Researcher: The target is a bacterial ASCH domain-containing protein.

Target sequence: MNIIFKEEALSELYETGKTKDKKYKQICKNKRLVDGYIRAVGIIYDVECTDELKNFSFLHYEKLRHQQKEPLSSVRLVNGLVERLLFKETQDGIEVELIEIDSTHYGNKK

Starting antibody Fv: VH: QVQLVQSGAEVKKPGASVKVSCKASGYTFTLYHIHWVRQAPGQGLEWMGYINMDYGFTKYAQNFQDRVTMTRDTSISTAYMELSRLRSDDTAVYYCARGIGAQPYIGLGYWGQGTTVTVSS VL: DIVMSQSPSSLSASVGDRVTITCKSSQSIYSKQHKKNALAWYQQKPGKSPKLLIYWADKLESGVPDRFSGSGSGTDFTLTISSLQPEDFATYYCQQYSSRLTFGQGTKLEIK

Here is the predicted structure of the unmutated complex.
């Protein structure tokens, strides 16, 4: 499936396992989170459309609903950790834009 | 150093199956895909598909979809390609290859030495 | 599938010649992510594995001599060898990696 990285830090993290962007400094220190991110992005590359992400139960694929905004989707990076990869689905779910790694689990109050 | 070392030549009869191995070294095996590409004598390169080494997801080219099975054993950093119901036009050199990056669709920077499979009665 | 068409199928040239090989895709192979065309060029000598020369249409792989260059956009791509050397006689393949992987049929470059 086609992937667009909204920011260079996400692409660097996938390709090298590191980024100098301060936003992801703590994630880069956690090998499990880095490996989980690379794995999640790899699965997104492998599938034909986002609906197939449902076949990977450990991803806990979710569509986030918001009345006034374009919907976001998410997958879990590591079982037992809160961090999730947020992305937009485009082209009827055959292309995604990776937005960010969220450490708050959609924190409305976090 | 990235190396891909394949199993030896095979001679098969029509209707049999062949399983070719590809042992990887010099990189983290589970972070990259292995592709299989074949080449019939005097012919061009034909992509057969790929396998994700971490969780075993496979993508096959349309014309191999019903005859090819790609597997891996991460404990020995080895990928496998099995082609069933062999016929004489499956005679070819079979290559394993790894991309220059982790994404499945990318330029193939590292190649095994090739495995010759001959199918004859 | 995206069909890749190479031209010519074979070519004879002399050491020192400038050689061009063309490759045409049946549809765009542009990657929005990389802002580049998803095209690779390979060299293959008889009895040997293919060797990656160029990726992203114009980026030279490490260790490849700079007499090799790639260009093109949209659906039309070119591999150029600026001054042909004896070791350059081989078969050349283009390959798209925008959607799955498909190879061109090859261009055999022979000594004249």
């Amino acid at each position: 499936m086609n992937i667009i990285f909204k920011e260079e830090a996400l692409s660097e993290l996938y390709e090298t396992g590191k980024t100098k962007d301060k936003k992801y400094k703590q994630i880069c220190k956690n090998k499990r989170l880095v490996d989980g991110y690379i794995r999640a992005v790899g699965i997104i590359y492998d599938v034909e459309c986002t609906d197939e992400l449902k076949n990977f139960s450990f991803l806990h694929y979710e569509k986030l609903r918001h009345q006034q905004k374009e919907p976001l989707s998410s997958v879990r990076l590591v079982n037992g950790l809160v961090e999730r990869l947020l992305f937009k689905e485009t082209q009827d779910g055959i292309e995604v834009e990776l937005i960010e790694i969220d450490s708050t689990h959609y924190g409305n109050k976090k | 150093q990235v190396q891909l070392v394949q199993s030896g030549a095979e001679v098969k009869k029509p209707g049999a199956s062949v399983k070719v191995s590809c042992k990887a070294s010099g990189y983290t095996f589970t972070l990259y895909h292995i592709h299989w590409v074949r080449q019939a004598p005097g012919q061009g390169l034909e992509w057969m598909g790929y396998i994700n080494m971490d969780y075993g997801f496979t993508k096959y080219a349309q014309n191999f979809q019903d005859r090819v099975t790609m597997t891996r054993d991460t404990s020995i950093s080895t990928a496998y390609m099995e082609l069933s119901r062999l016929r004489s036009d499956d005679t070819a050199v079979y290559y394993c290859a790894r991309g220059i990056g982790a994404q499945p669709y990318i330029g193939l920077g590292y190649w095994g030495q090739g495995t010759t499979v001959t199918v004859s009665s | 599938d995206i069909v890749m068409s190479q031209s010519p199928s074979s070519l004879s040239a002399s050491v020192g010649d400038r050689v061009t090989i063309t490759c045409k895709s049946s549809q765009s192979i542009y990657s929005k992510q990389h802002k580049k065309n998803a095209l690779a060029w390979y060299q293959q000598k008889p009895g040997k594995s293919p060797k990656l020369l160029i990726y992203w249409a114009d980026k030279l792989e490490s260790g490849v001599p700079d007499r090799f260059s790639g260009s093109g956009s949209g659906t039309d791509f070119t591999l150029t060898i600026s001054s042909l050397q004896p070791e350059d006689f081989a078969t050349y393949y283009c390959q798209q990696y925008s959607s799955r992987l498909t190879f061109g049929q090859g261009t055999k470059l022979e000594i004249k």

Modeller: All the structures and effects on binding described here come from a structure prediction model, not from laboratory measurement.

Researcher: With each chain numbered sequentially, the first trial pairs heavy Asp54Tyr and Tyr55Phe in CDR-H2. Asp54 forms a salt bridge with target Arg39. Tyr55 lies against target Ile43 and Phe56, hydrogen-bonding to Asp46 and the Ile43 backbone. What happens?

Modeller: Predicted affinity is lower, so the starting design remains the reference, the best so far. The complex is too uncertain for new contacts to be read. Losing a charge and a hydroxyl may cost polar bonds, but neither edit can be singled out.

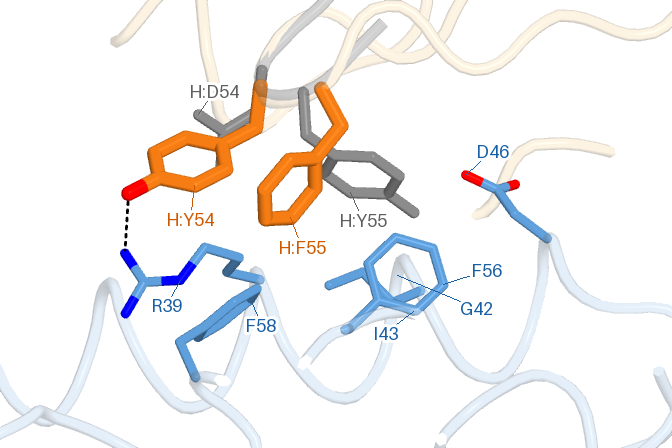
Heavy Asp54Tyr and Tyr55Phe near target Arg39, Ile43, Asp46 and Phe56, with old side chains gray, new ones orange and target residues blue. In every panel, a dashed line is a polar contact in that particular model; some don't hold up in repeat predictions, and the text doesn't count them.

Researcher: What about heavy Tyr50Leu with heavy Pro104Asp? Tyr50 in CDR-H2 touches and hydrogen-bonds to target Asp46, while Pro104 in CDR-H3 rests on target Tyr45.

Modeller: The pair is predicted to be deleterious, again without a reliable placement on the target. Leucine cannot supply the hydroxyl, and aspartate may suit an aromatic neighbour poorly; either could be responsible.

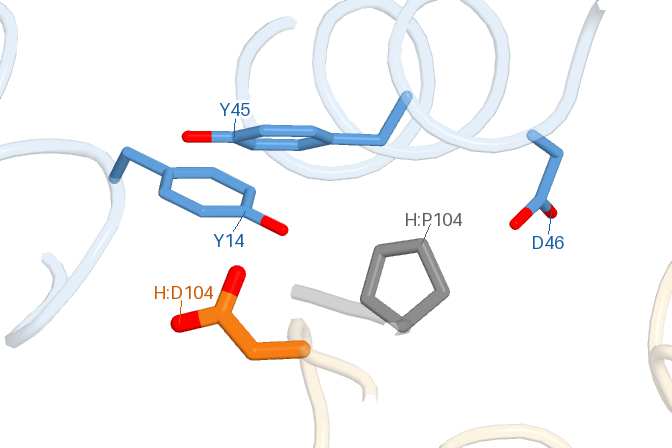
Heavy Pro104Asp with target Tyr14, Tyr45 and Asp46.

Researcher: Heavy Ala102 in CDR-H3 touches target Tyr14 and bonds to it through its own backbone. How does Ala102Arg fare?

Modeller: Predicted affinity is far higher, and this becomes the reference. Arg102 lies against target Tyr14 and Glu15, hydrogen-bonding to their backbones, while its own backbone bonds to both residues. Its length and multiple hydrogen-bond donors probably let it engage carbonyls near the end of this target helix.

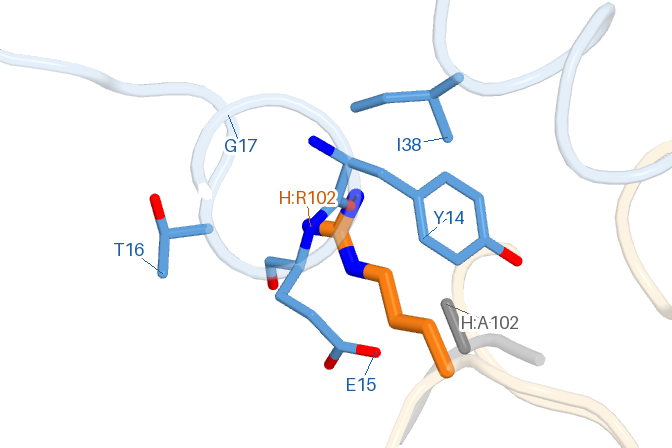
Heavy Ala102Arg with target Tyr14, Glu15, Thr16 and Gly17.

Researcher: Next door, heavy Gln103 now touches and hydrogen-bonds to target Tyr45. What does Gln103Phe do?

Modeller: That variant is less likely to bind, by the model. The ring contacts target Tyr14, Glu15 and Tyr45, and light Gln33 gains a hydrogen bond to Tyr45. However, the bond from position 103 disappears and heavy Arg102 no longer nestles against target Glu15, suggesting that the ring disturbs its neighbour.

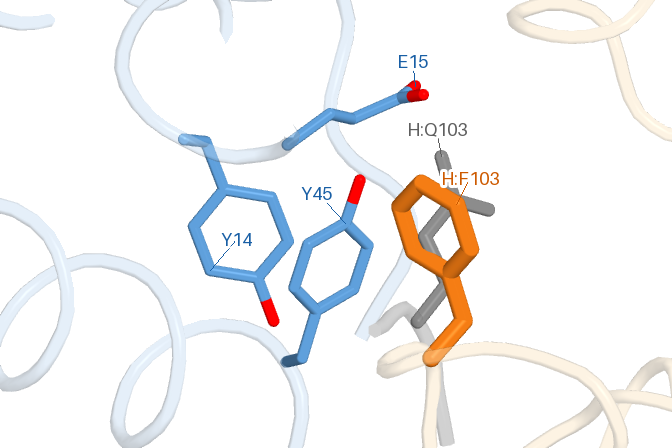
Heavy Gln103Phe with target Tyr14, Glu15 and Tyr45.

Researcher: Light Arg100Ser changes a CDR-L3 residue that forms a salt bridge with target Glu48. Does it matter?

Modeller: The edit is predicted to be roughly neutral, and the reference keeps arginine. Serine makes no lasting target contact. The bridge may be dispensable because heavy Lys59 also pairs with target Glu48.

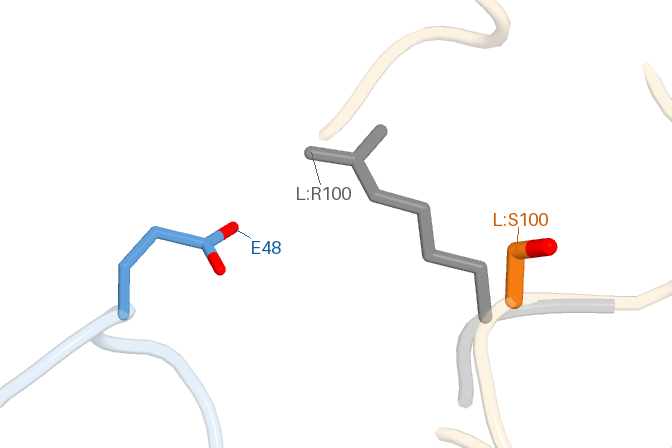
Light Arg100Ser with target Glu48.

Researcher: And heavy Tyr55Leu? In the reference, the tyrosine touches target Ile43 and Phe56 and hydrogen-bonds to Asp46.

Modeller: It is predicted to be deleterious. Leucine meets target Arg39 and Ile43, which apparently does not make up for losing the aromatic contact with Phe56 and the bond to Asp46.

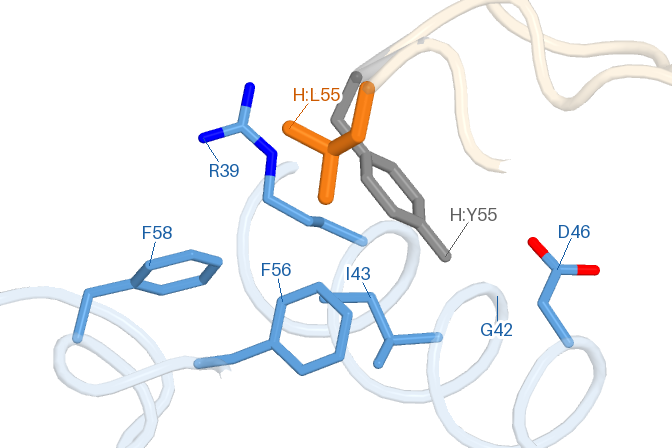
Heavy Tyr55Leu with target Arg39, Ile43, Asp46 and Phe56.

Researcher: Heavy Asp54Val replaces the salt-bridge partner of target Arg39. What is the result?

Modeller: Predicted affinity is lower. Valine still touches target Arg39 but cannot balance its charge, so the ion pair seems to be what counts.

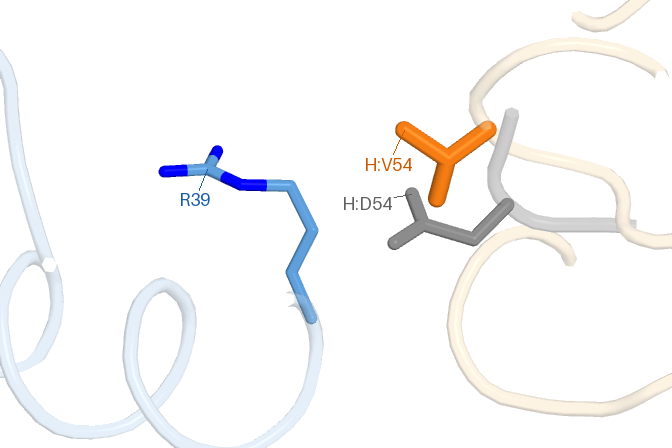
Heavy Asp54Val with target Arg39.

Researcher: Heavy Gly107 in CDR-H3 has no persistent contact with the target. What about Gly107Ala?

Modeller: By the model, this design is more likely to bind, and it becomes the reference. Alanine has no stable target contact either, so contacts do not explain the gain. It might restrict the loop's flexibility, but that is conjecture.

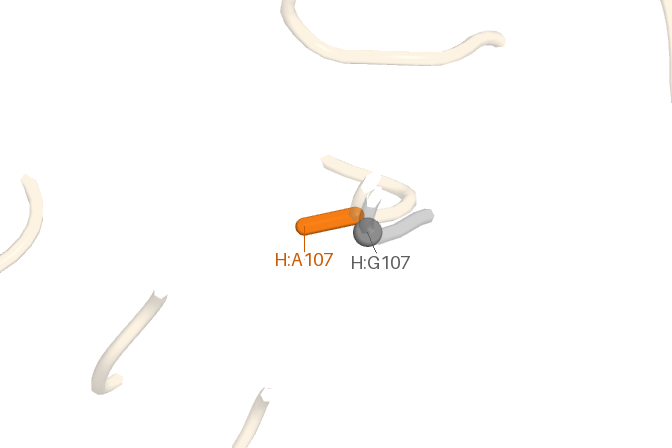
Heavy Gly107Ala, with no target residue near enough to draw.

Researcher: Next is heavy Arg102Pro. The arginine lies along target Tyr14 and Glu15 and bonds to both backbones.

Modeller: The edit is predicted to be deleterious. Proline touches both residues and has a backbone hydrogen bond to target Tyr14, but its side chain has no donors, a likely cause. Elsewhere, light Lys32 loses its salt bridge to target Glu95, and light Gln33 its contact with target Ile4.

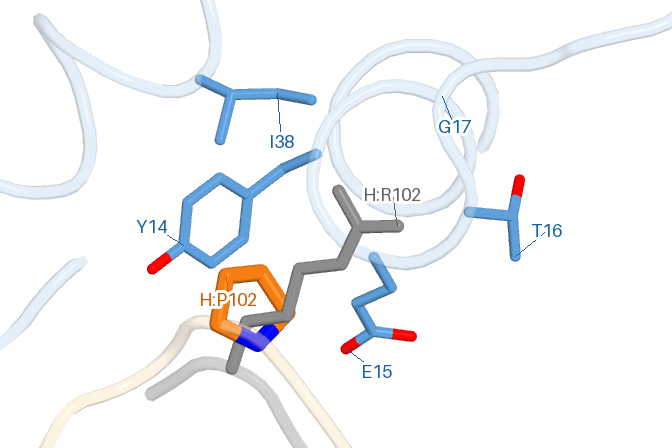
Heavy Arg102Pro with target Tyr14, Glu15, Thr16 and Gly17.

Researcher: Another trial combines heavy His33Arg with heavy Tyr55Leu. His33 in CDR-H1 hydrogen-bonds to target Asp46, as does Tyr55, which also touches target Ile43 and Phe56. How do they fare together?

Modeller: The pair is predicted to be beneficial, and both edits enter the reference. Arg33 forms a salt bridge with target Asp46 and hydrogen-bonds to target Tyr14 and the Gly42 backbone. Leu55 sits against target Arg39, Ile43 and Phe58. Because Tyr55Leu alone is unfavorable in an earlier reference, arginine plausibly drives the gain, although no trial isolates His33Arg and the edits may cooperate.

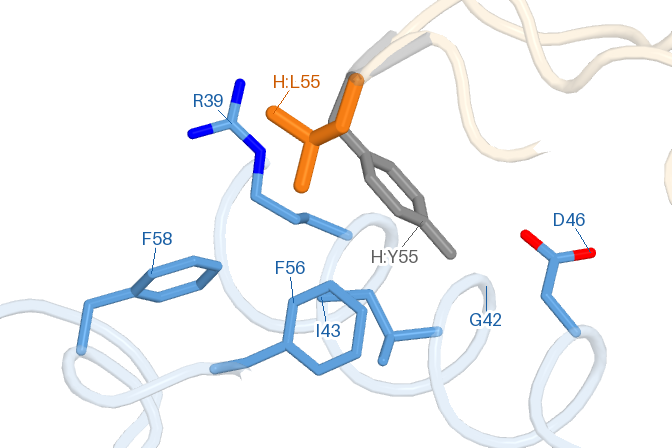
Heavy Tyr55Leu with target Arg39, Ile43, Asp46 and Phe58.

Researcher: Heavy Asp54 still pairs with target Arg39. What happens with Asp54Trp?

Modeller: Predicted affinity is far lower. Like valine, tryptophan touches target Arg39 without forming a salt bridge, and its bulk may add a further penalty.

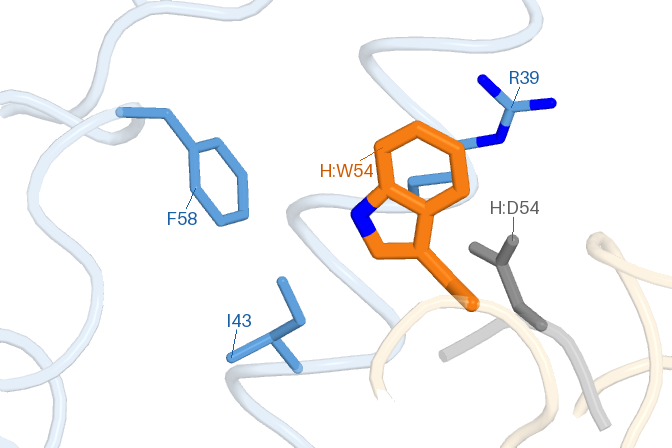
Heavy Asp54Trp with target Arg39, Ile43 and Phe58.

Researcher: What about heavy Arg33Tyr, where the arginine links target Tyr14, Gly42 and Asp46?

Modeller: The model makes that variant less likely to bind. Tyrosine touches target Asp46 and hydrogen-bonds to it and the Gly42 backbone, but the salt bridge and Tyr14 bond are gone. Heavy Tyr50 also loses its packing against target Asp46, and heavy Leu55 against target Phe58. Arginine's charge and reach probably suit this site better.

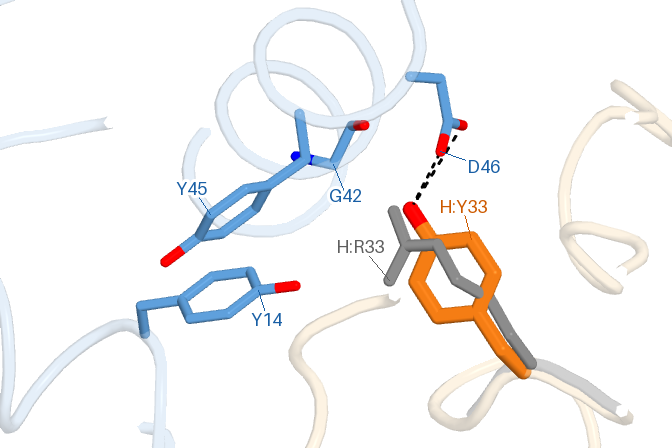
Heavy Arg33Tyr with target Tyr14, Gly42, Tyr45 and Asp46.

Researcher: Heavy Arg102Ala restores the starting residue where arginine touches and bonds to target Tyr14 and Glu15. What follows?

Modeller: It is predicted to be strongly deleterious. Alanine only rests against target Tyr14, which supports the idea that the hydrogen bonds here matter even with the other edits present.

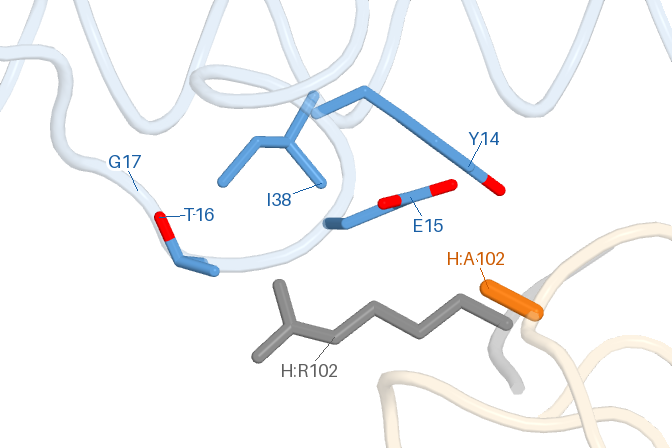
Heavy Arg102Ala with target Tyr14, Glu15, Thr16 and Gly17.

Researcher: And heavy Leu55Ala, with leucine currently against target Arg39, Ile43 and Phe58?

Modeller: Predicted affinity is lower. Alanine reaches only target Ile43. Heavy Asp54 gains packing against target Arg39, while light Gln33 loses contact with target Ile4. A methyl group is probably too small to cover the patch that leucine occupies.

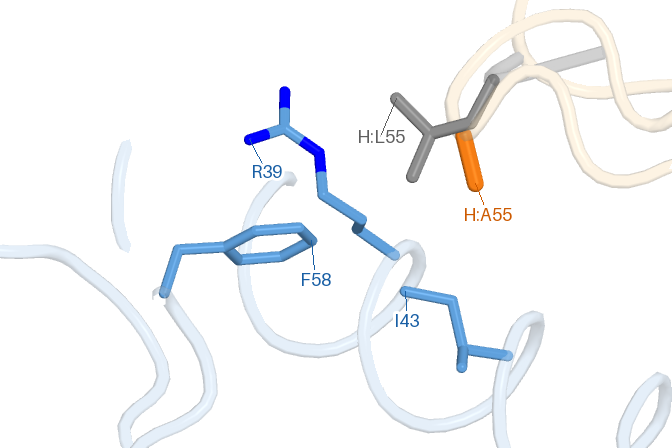
Heavy Leu55Ala with target Arg39, Ile43 and Phe58.

Researcher: Which design ranks best overall?

Modeller: The one carrying heavy His33Arg, Tyr55Leu, Ala102Arg and Gly107Ala. By the model, it is far more likely to bind than the start, and its interface is confidently predicted.

Its sequence is: VH: QVQLVQSGAEVKKPGASVKVSCKASGYTFTLYRIHWVRQAPGQGLEWMGYINMDLGFTKYAQNFQDRVTMTRDTSISTAYMELSRLRSDDTAVYYCARGIGRQPYIALGYWGQGTTVTVSS VL: DIVMSQSPSSLSASVGDRVTITCKSSQSIYSKQHKKNALAWYQQKPGKSPKLLIYWADKLESGVPDRFSGSGSGTDFTLTISSLQPEDFATYYCQQYSSRLTFGQGTKLEIK

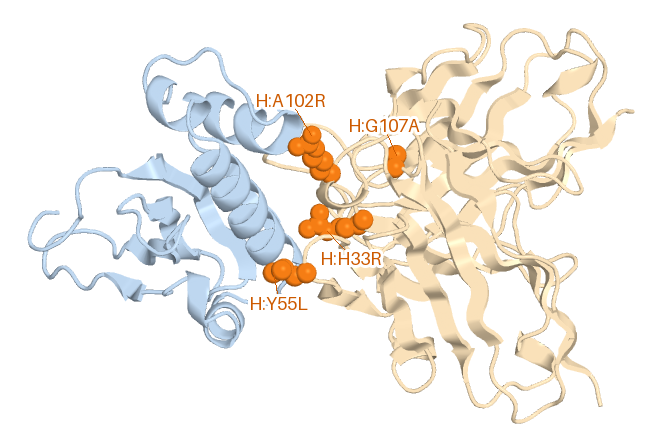
The whole final complex, with the target pale blue, the binder pale orange and side chains that differ from the start as orange spheres.

Researcher: So what does this target want from a binder?

Modeller: The predictions favor arginine at heavy 102 to bond with the backbone of target Tyr14 and Glu15, arginine at heavy 33 to pair with target Asp46, and aspartate at heavy 54 opposite target Arg39. Heavy 55 favors a sizeable hydrophobic side chain against target Ile43: tyrosine outranks leucine alongside heavy His33, and leucine outranks alanine alongside Arg33. At heavy 103, glutamine is preferred to phenylalanine, and at heavy 107, alanine to glycine.

Heavy Tyr50, Asn52, Phe57 and Lys59 surround target Asp46, heavy Pro104 meets target Tyr45, and light Lys32 and Gln33 reach the target's strands, though none is varied alone. The salt bridge from light Arg100 appears optional. The predictions argue against shortening heavy 102 or 55 to alanine, and against exchanging the charged or polar side chains at heavy 33, 54, 102 and 103 for more hydrophobic ones, even when these still touch the target.